Target, an ESAT-6-like protein from Arthrobacter, possibly one domain of it: MAAAEGTFDPAICAPHGFEVHDLARRVAQCADEADGVLSQLGRLLMEQWQSPAGDAYRRTLAVHMGSLRNARDALQEASAVVTRHAMELAAVTRRGF
Starting binder, an antibody Fv, HC variable domain then LC variable domain: VH: QVQLQQSGAELVRAGSSVKMSCKASGYPIELLRMNWVKQRPGQGLEWIGYIEPFSESASYNEKFKGKTTLTVDRSSSTAYMQLRSLTSEDAAVYFCARIGKRSPRSPPRDLDSWGQGTTLTVSS VL: DIQMTQTTSSLSASLGDRVTISCRASQDIKDYLNWYQQKPDGTVKLLIYYASNLESGVPSRFSGSGSGTDYSLTISNLEHEDIATYFCQQYFVRPYTFGGGTKLEIK

This is the structural model for those sequences.
Amino acid sequence: MAAAEGTFDPAICAPHGFEVHDLARRVAQCADEADGVLSQLGRLLMEQWQSPAGDAYRRTLAVHMGSLRNARDALQEASAVVTRHAMELAAVTRRGF
Amino acid sequence: QVQLQQSGAELVRAGSSVKMSCKASGYPIELLRMNWVKQRPGQGLEWIGYIEPFSESASYNEKFKGKTTLTVDRSSSTAYMQLRSLTSEDAAVYFCARIGKRSPRSPPRDLDSWGQGTTLTVSS
Amino acid sequence: DIQMTQTTSSLSASLGDRVTISCRASQDIKDYLNWYQQKPDGTVKLLIYYASNLESGVPSRFSGSGSGTDYSLTISNLEHEDIATYFCQQYFVRPYTFGGGTKLEIK
Repeated sequence: MAAAEGTFDPAICAPHGFEVHDLARRVAQCADEADGVLSQLGRLLMEQWQSPAGDAYRRTLAVHMGSLRNARDALQEASAVVTRHAMELAAVTRRGF
Repeated sequence: QVQLQQSGAELVRAGSSVKMSCKASGYPIELLRMNWVKQRPGQGLEWIGYIEPFSESASYNEKFKGKTTLTVDRSSSTAYMQLRSLTSEDAAVYFCARIGKRSPRSPPRDLDSWGQGTTLTVSS
Repeated sequence: DIQMTQTTSSLSASLGDRVTISCRASQDIKDYLNWYQQKPDGTVKLLIYYASNLESGVPSRFSGSGSGTDYSLTISNLEHEDIATYFCQQYFVRPYTFGGGTKLEIK
């Protein structure tokens, strides 16, 4: 497509908005994967194992689950920021340069 | 049978501090975040923050940073919230609420168990 | 911050009715939305989590729907025990935020 004299094709500019949206989706998928692992750790709590050793095991697992929750939250927040940027970019594209 | 039992109503002078408690039973408190929520008539519900009991680290809504301190005593399975420099705007009901236990292959769940609330009245 | 809006603050309905309470988020919250019931005595319980999942022990006449920014709670076959205030809450990103609430009354 010729771009001479400032001719603008919104479809050509759309790839930038699409790429930012795709990045937000991929970050959200990482958050979902982290949440999935958190769910699997919940299955490993071994709650029928009632002893001091079992209690110590569950406390250790709780540390890892907590860290994973923090990571999932950070990824969700990052995805939300990227999504807002993509919406701003899409709005600029619709208005036309 | 999960239960969150909060401390009783408080009447406290403006300018002072108050510390209220939330005792957890029926689950290991270390496992799940404990959240705190404020309710004033006319302003609805506001999330204050949560504490991660295993690390004793807290995350706060920026609106409440500097006003509140969240702590936990794992040995007594009790979470605490302290409010400082009390004003009439702090008069409210305060709830503790834990996040739900993560179940395999089910979607995430939040605030599945709530305490009964602690009413704070602030006198001049 | 994500704003949660429940435009209807008060709703009056008859026993046996179907009512729908709306909640809108200021941005996509990816179905990270809960519905809570607060009884007149002040007690709060979870009804619906992750937009559409019924919490254990909650009657099946409660249901949640929606996605993106627009969500709804539906109560079918309204009963006296449903007199309460209903709140939506997003838990996608901090700070977690609540809608202003919808008070349900039986006329």

ESAT-6-like proteins are small and mostly helical, and the site used here lay largely on helices. Residues were numbered sequentially along each chain shown. In the starting model, HC covered target L45, A62, V63, R69, N70 and D73 with its first two loops, and reached target D35, L38, S39, R43 and E47 with its third. LC sat over target Q76 and E77. The site was thus a mix of small greasy patches and many charges of both signs. All structures and binding outcomes here were computed from predicted interfaces; nothing was measured in the laboratory.

Round 1 combined three substitutions: HC R33D, HC P104G and LC F92Y. Once they were made, the interaction with the target was predicted to be severely undermined, so the parent stayed the starting design. In the parent, HC R33 paired with target D73 and hydrogen-bonded to target N70, though it also sat near the like charges of target R69 and R72. HC P104 rested on target R43, and LC F92 on target Q76. None of the three new residues had a reliably modelled position. Placing an acid opposite target D73 may have hurt, but the three changes were not separated.

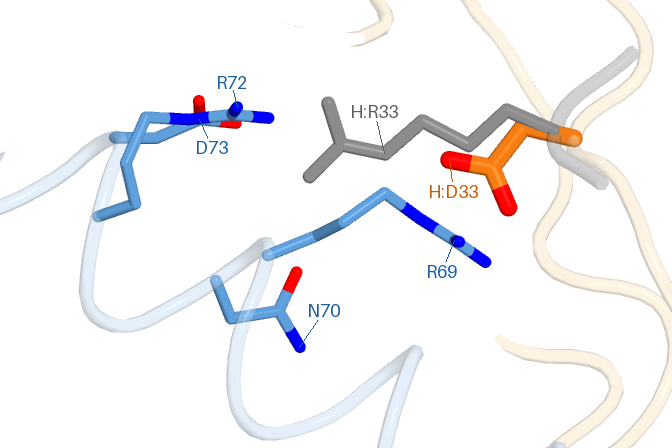
HC R33D, with the old side chain in gray, the new one in orange and target R69, N70, R72 and D73 in blue; the variant is laid onto the earlier design's pose. These views use one predicted model apiece and draw its polar contacts as dashes; some don't hold up in repeat predictions, and the text doesn't count them.

Round 2 changed two LC residues in the first loop, K30F and Y32R. For this variant, the interface with the target was predicted to bind far better, and both became part of the parent. LC K30 had touched nothing steadily; F30 lay against target H21, A24, R25 and A28. LC Y32 had hydrogen-bonded to target Q76; R32 kept that bond, added one to the backbone of target A28 and formed a salt bridge with target D32. The binder also shifted, with HC K101 moving from target E47 to D73, HC R102 losing target D35, and HC R105 gaining target E33. A likely reason is that a greasy ring and a positive charge each found a suitable partner, though their shares cannot be divided.

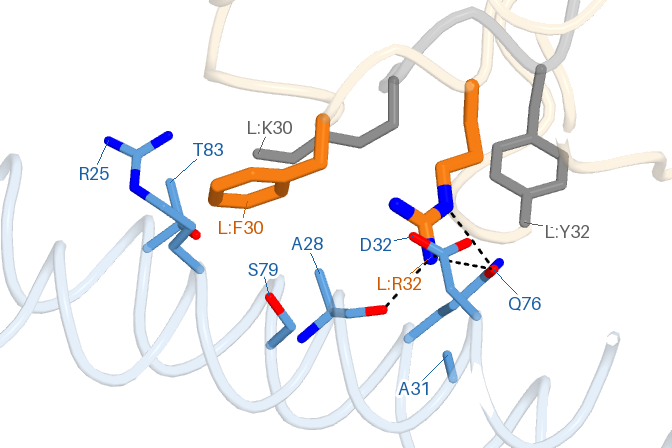
LC K30F and Y32R, drawn with target R25, A28, A31, D32, Q76, S79 and T83.

Round 3 tested HC R102V. Looking at this substitution, the predicted binding verdict was favorable, and V102 was carried forward. After the shift in the previous round, R102 had no steady partner, whereas V102 rested on target R72. HC K101 lost its contacts with target R72 and D73, and LC D28 left target H21, so the gain came despite losses. Removing a positive charge near target R72 may have helped.

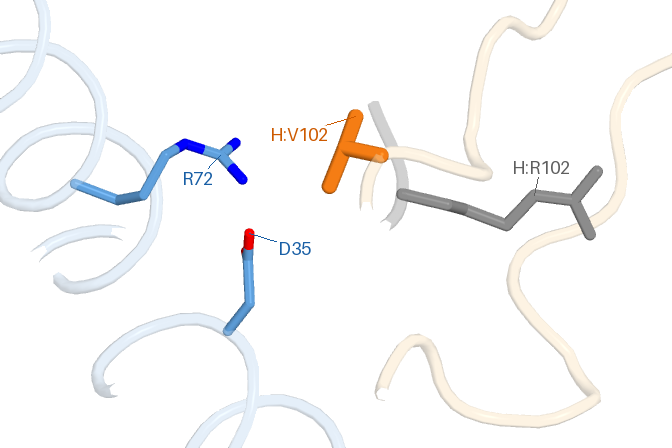
HC R102V, drawn with target D35 and R72.

Round 4 tested HC R33E. The substitution was predicted to be unfavorable for binding, and the parent kept R33. The arginine had held a salt bridge with target D73 and a hydrogen bond to target N70; the glutamate had neither, and sat near the like charge of D73. That repulsion is the probable cause. LC R94 also lost its salt bridge with target E77, and HC R105 lost its backbone hydrogen bond to target S39.

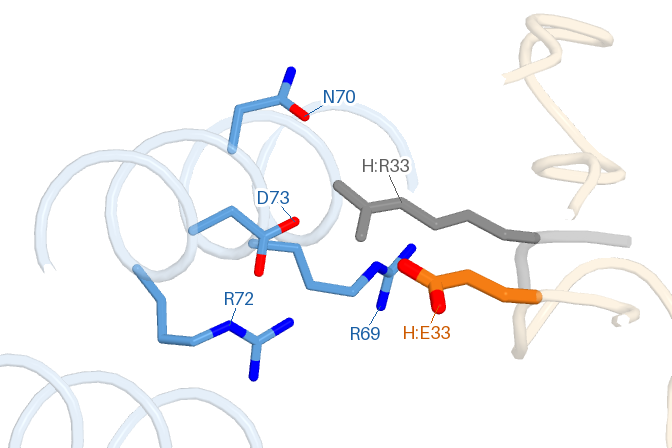
HC R33E, drawn with target R69, N70, R72 and D73.

Round 5 tested LC F92L. With it in place, the binder was predicted to match the parent, which was left unchanged. F92 had touched target Q76, S79 and A80, with a backbone hydrogen bond to Q76. L92 kept that bond and the contacts with Q76 and A80, giving up only S79. A smaller greasy side chain apparently served about as well.

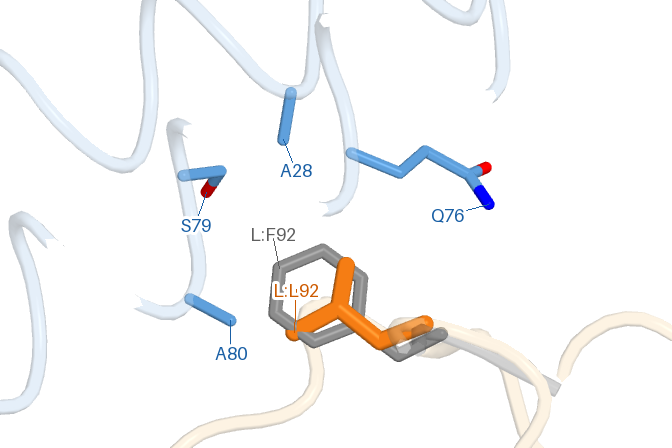
LC F92L, drawn with target A28, Q76, S79 and A80.

Round 6 tested HC P107S. The substitution was predicted to be neutral with respect to affinity for the target, and P107 stayed. The proline had rested on target S39; the serine touched target R43 instead, while HC D110 picked up a hydrogen bond to S39. One modest contact seems to have been traded for others.

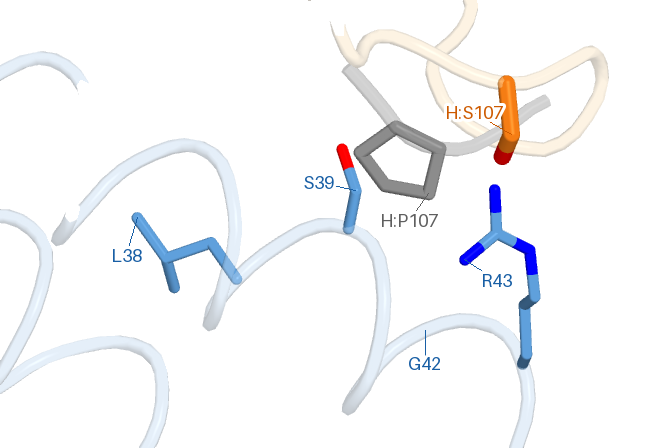
HC P107S, drawn with target L38, S39, G42 and R43.

Round 7 combined HC E30D, LC Q27M and LC F92L. Once they were made, the interaction with the target was predicted to be strengthened, and all three entered the parent. HC E30 had only grazed target A62, and D30 did little more, grazing R59 as well. LC Q27 had lain against target T83 and M87; M27 kept both and added A80. LC L92 again held Q76 and A80, this time without the backbone hydrogen bond. Since F92L alone had been neutral on this same parent, the gain probably needed one or both of the others; the greasier M27 is a plausible contributor, not a proven one.

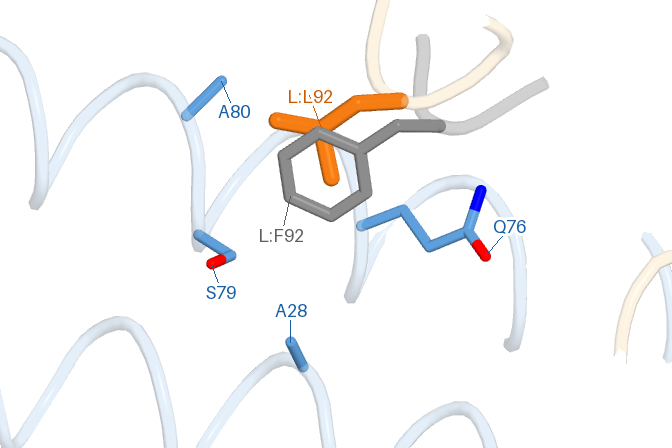
LC F92L as part of the triple change, drawn with target A28, Q76, S79 and A80.

Round 8 tested HC F54V. For this variant, the interface with the target was predicted to bind no differently, and F54 was kept. F54 had covered target V63; V54 covered V63 and A62. HC Y50 gained a hydrogen bond to target D73, while HC L31 left A62 and HC L32 left R69. The greasy contact survived the loss of the ring, which may be why little changed.

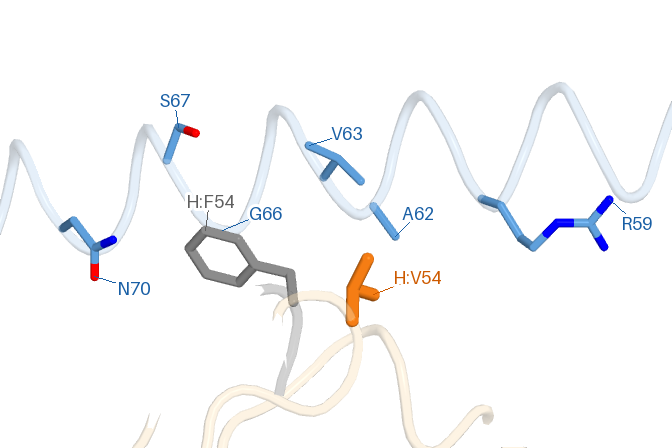
HC F54V, drawn with target R59, A62, V63, G66, S67 and N70.

Round 9 tested HC F54W at the same position. Looking at this substitution, the predicted binding verdict was neutral, so F54 remained. W54 kept target V63 and added G66, while HC L32 lost target R69. The extra bulk fitted but apparently bought nothing.

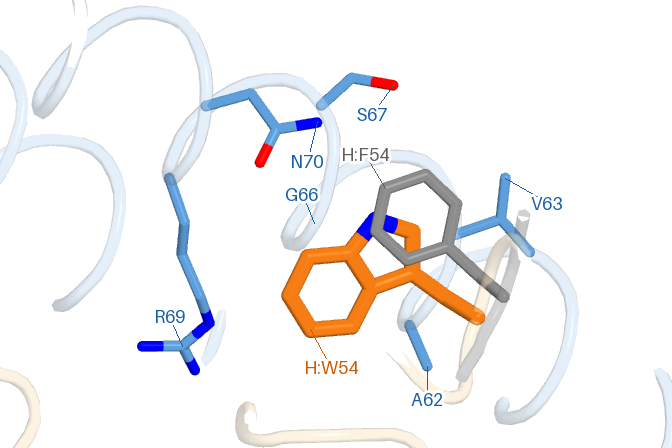
HC F54W, drawn with target A62, V63, G66, S67, R69 and N70.

Round 10 combined HC Y27E, HC R109K and LC R94K. Together they were predicted to be neutral for binding, and none was adopted. HC position 27 had no steady target contact before or after. HC R109 had paired with target E47, and K109 did not. LC R94 had paired with target E77; K94 kept its positive charge but paired with target D73. That retained charge may have softened the change, though the trio was tested only as a set.

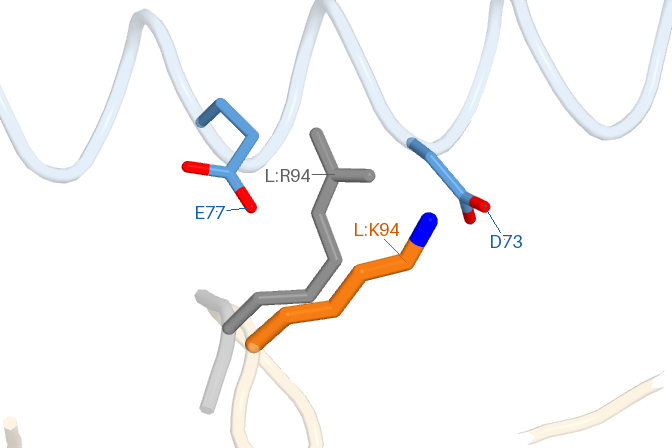
LC R94K, drawn with target D73 and E77.

Round 11 combined HC P108F and LC V93A. With both in place, the binder was predicted to match the parent, which did not change. HC P108 had only brushed target S39, and F108 found nothing steady. LC V93 had rested on target E77 and A80; the smaller A93 merely grazed them. HC E52 gained a salt bridge with target R69 as HC D110 lost its own, which may have evened things out.

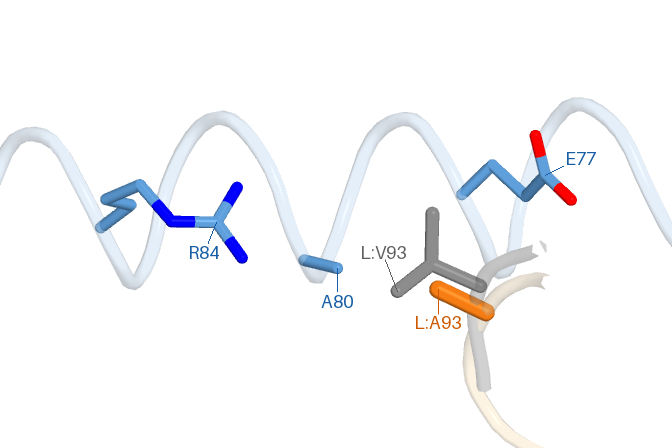
LC V93A, drawn with target E77, A80 and R84.

Round 12 combined HC R105H and LC F30E. The pair was predicted to reduce affinity for the target sharply, and the parent was retained. HC R105 had paired with target E33, touched D35 and G36, and made a backbone hydrogen bond to S39; H105 held none of these. LC F30 had covered target H21, A24, R25 and A28, whereas E30 made only a hydrogen bond to S79. Loss of the greasy contact and of the charge pair could each have contributed, and the pair does not say which mattered more.

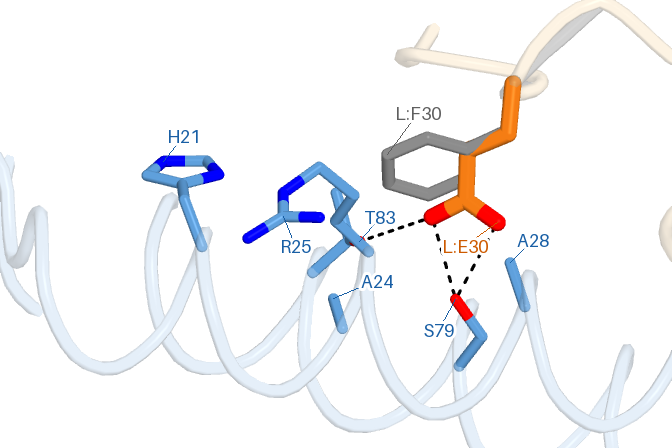
LC F30E, drawn with target H21, A24, R25, A28, S79 and T83.

Round 13 tested HC D110T. Once it was made, the interaction with the target was predicted to be preserved as in the parent, and D110 stayed. D110 had a salt bridge with target R69, and T110 had no steady contact. HC E52 took up a salt bridge with R69 instead, a replacement that may explain the small effect.

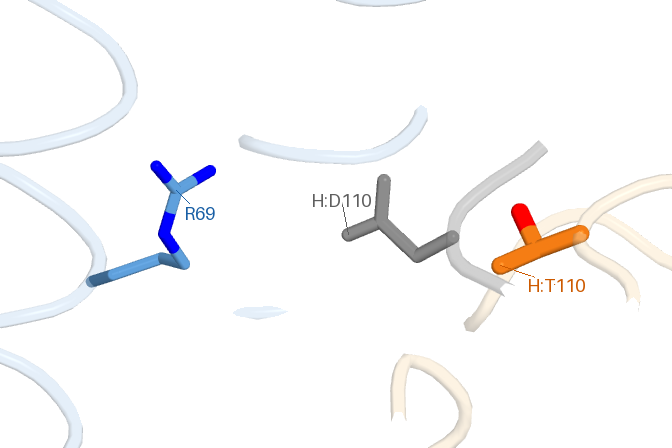
HC D110T, drawn with target R69.

Round 14 tested LC L92Q. For this variant, the interface with the target was predicted to bind no differently, and L92 was kept. L92 had touched target Q76 and A80; Q92 stayed on Q76, hydrogen-bonded to its backbone and to S79, and gave up A80. Polar contacts seem to have stood in for a greasy one.

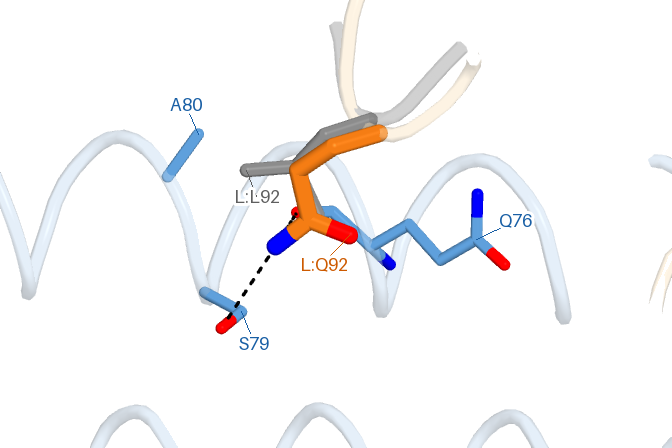
LC L92Q, drawn with target Q76, S79 and A80.

Round 15 combined HC F54I, HC R109F and LC Y91R. Looking at the three together, the predicted binding verdict was neutral, and the parent stood. I54 kept target V63 and added A62. F109 exchanged the salt bridge with target E47 for contact with G42. LC R91 kept the backbone hydrogen bond to target Q76, as expected of a bond that does not use the side chain.

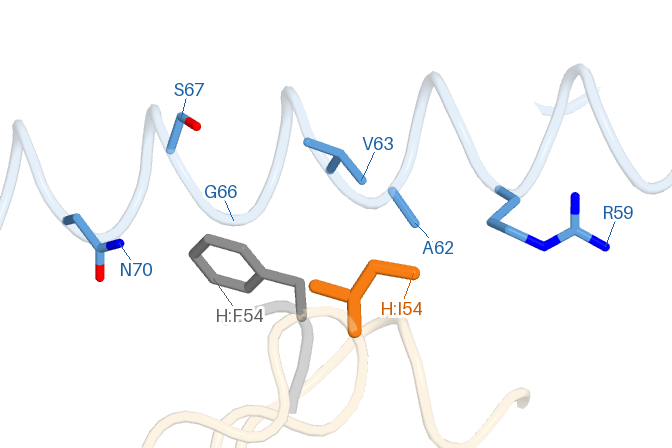
HC F54I, drawn with target R59, A62, V63, G66, S67 and N70.

The best design was therefore the parent set in round 7, carrying HC E30D and R102V with LC Q27M, K30F, Y32R and F92L. It was predicted to bind far better than the start.
Final binder, HC then LC: VH: QVQLQQSGAELVRAGSSVKMSCKASGYPIDLLRMNWVKQRPGQGLEWIGYIEPFSESASYNEKFKGKTTLTVDRSSSTAYMQLRSLTSEDAAVYFCARIGKVSPRSPPRDLDSWGQGTTLTVSS VL: DIQMTQTTSSLSASLGDRVTISCRASMDIFDRLNWYQQKPDGTVKLLIYYASNLESGVPSRFSGSGSGTDYSLTISNLEHEDIATYFCQQYLVRPYTFGGGTKLEIK

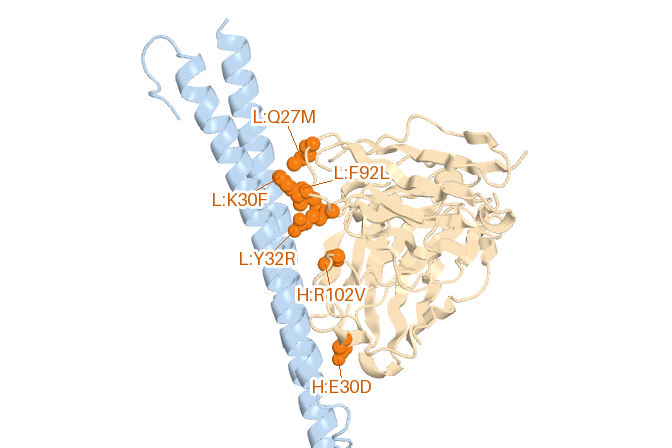
The whole final complex, with the target in pale blue, the binder in pale orange and the side chains that differ from the start as orange spheres.

The predictions favor a binder that matches this target's charges and covers its small greasy patches. At HC 33 they favor arginine, facing target D73 and N70; glutamate alone was worse, and aspartate appeared in a set that failed badly. In the first LC loop they favor phenylalanine at 30, against target H21, A24, R25 and A28, and arginine at 32, near target D32 and Q76, though these arrived together. Replacing F30 with an acid is best avoided, as is giving up HC R105 beside target E33, with the caution that those two losses were tested only jointly. Valine suited HC 102, near target R72, better than arginine did. Methionine at LC 27 is promising but unisolated.

Other positions looked forgiving. HC 54 accepted valine or tryptophan alone, and isoleucine within a set, so a greasy side chain of varied size should serve over target V63. LC 92 took phenylalanine, leucine or glutamine with little difference. Single losses at the edge, such as the salt bridge from HC D110 to target R69, appeared tolerable when neighboring residues could compensate.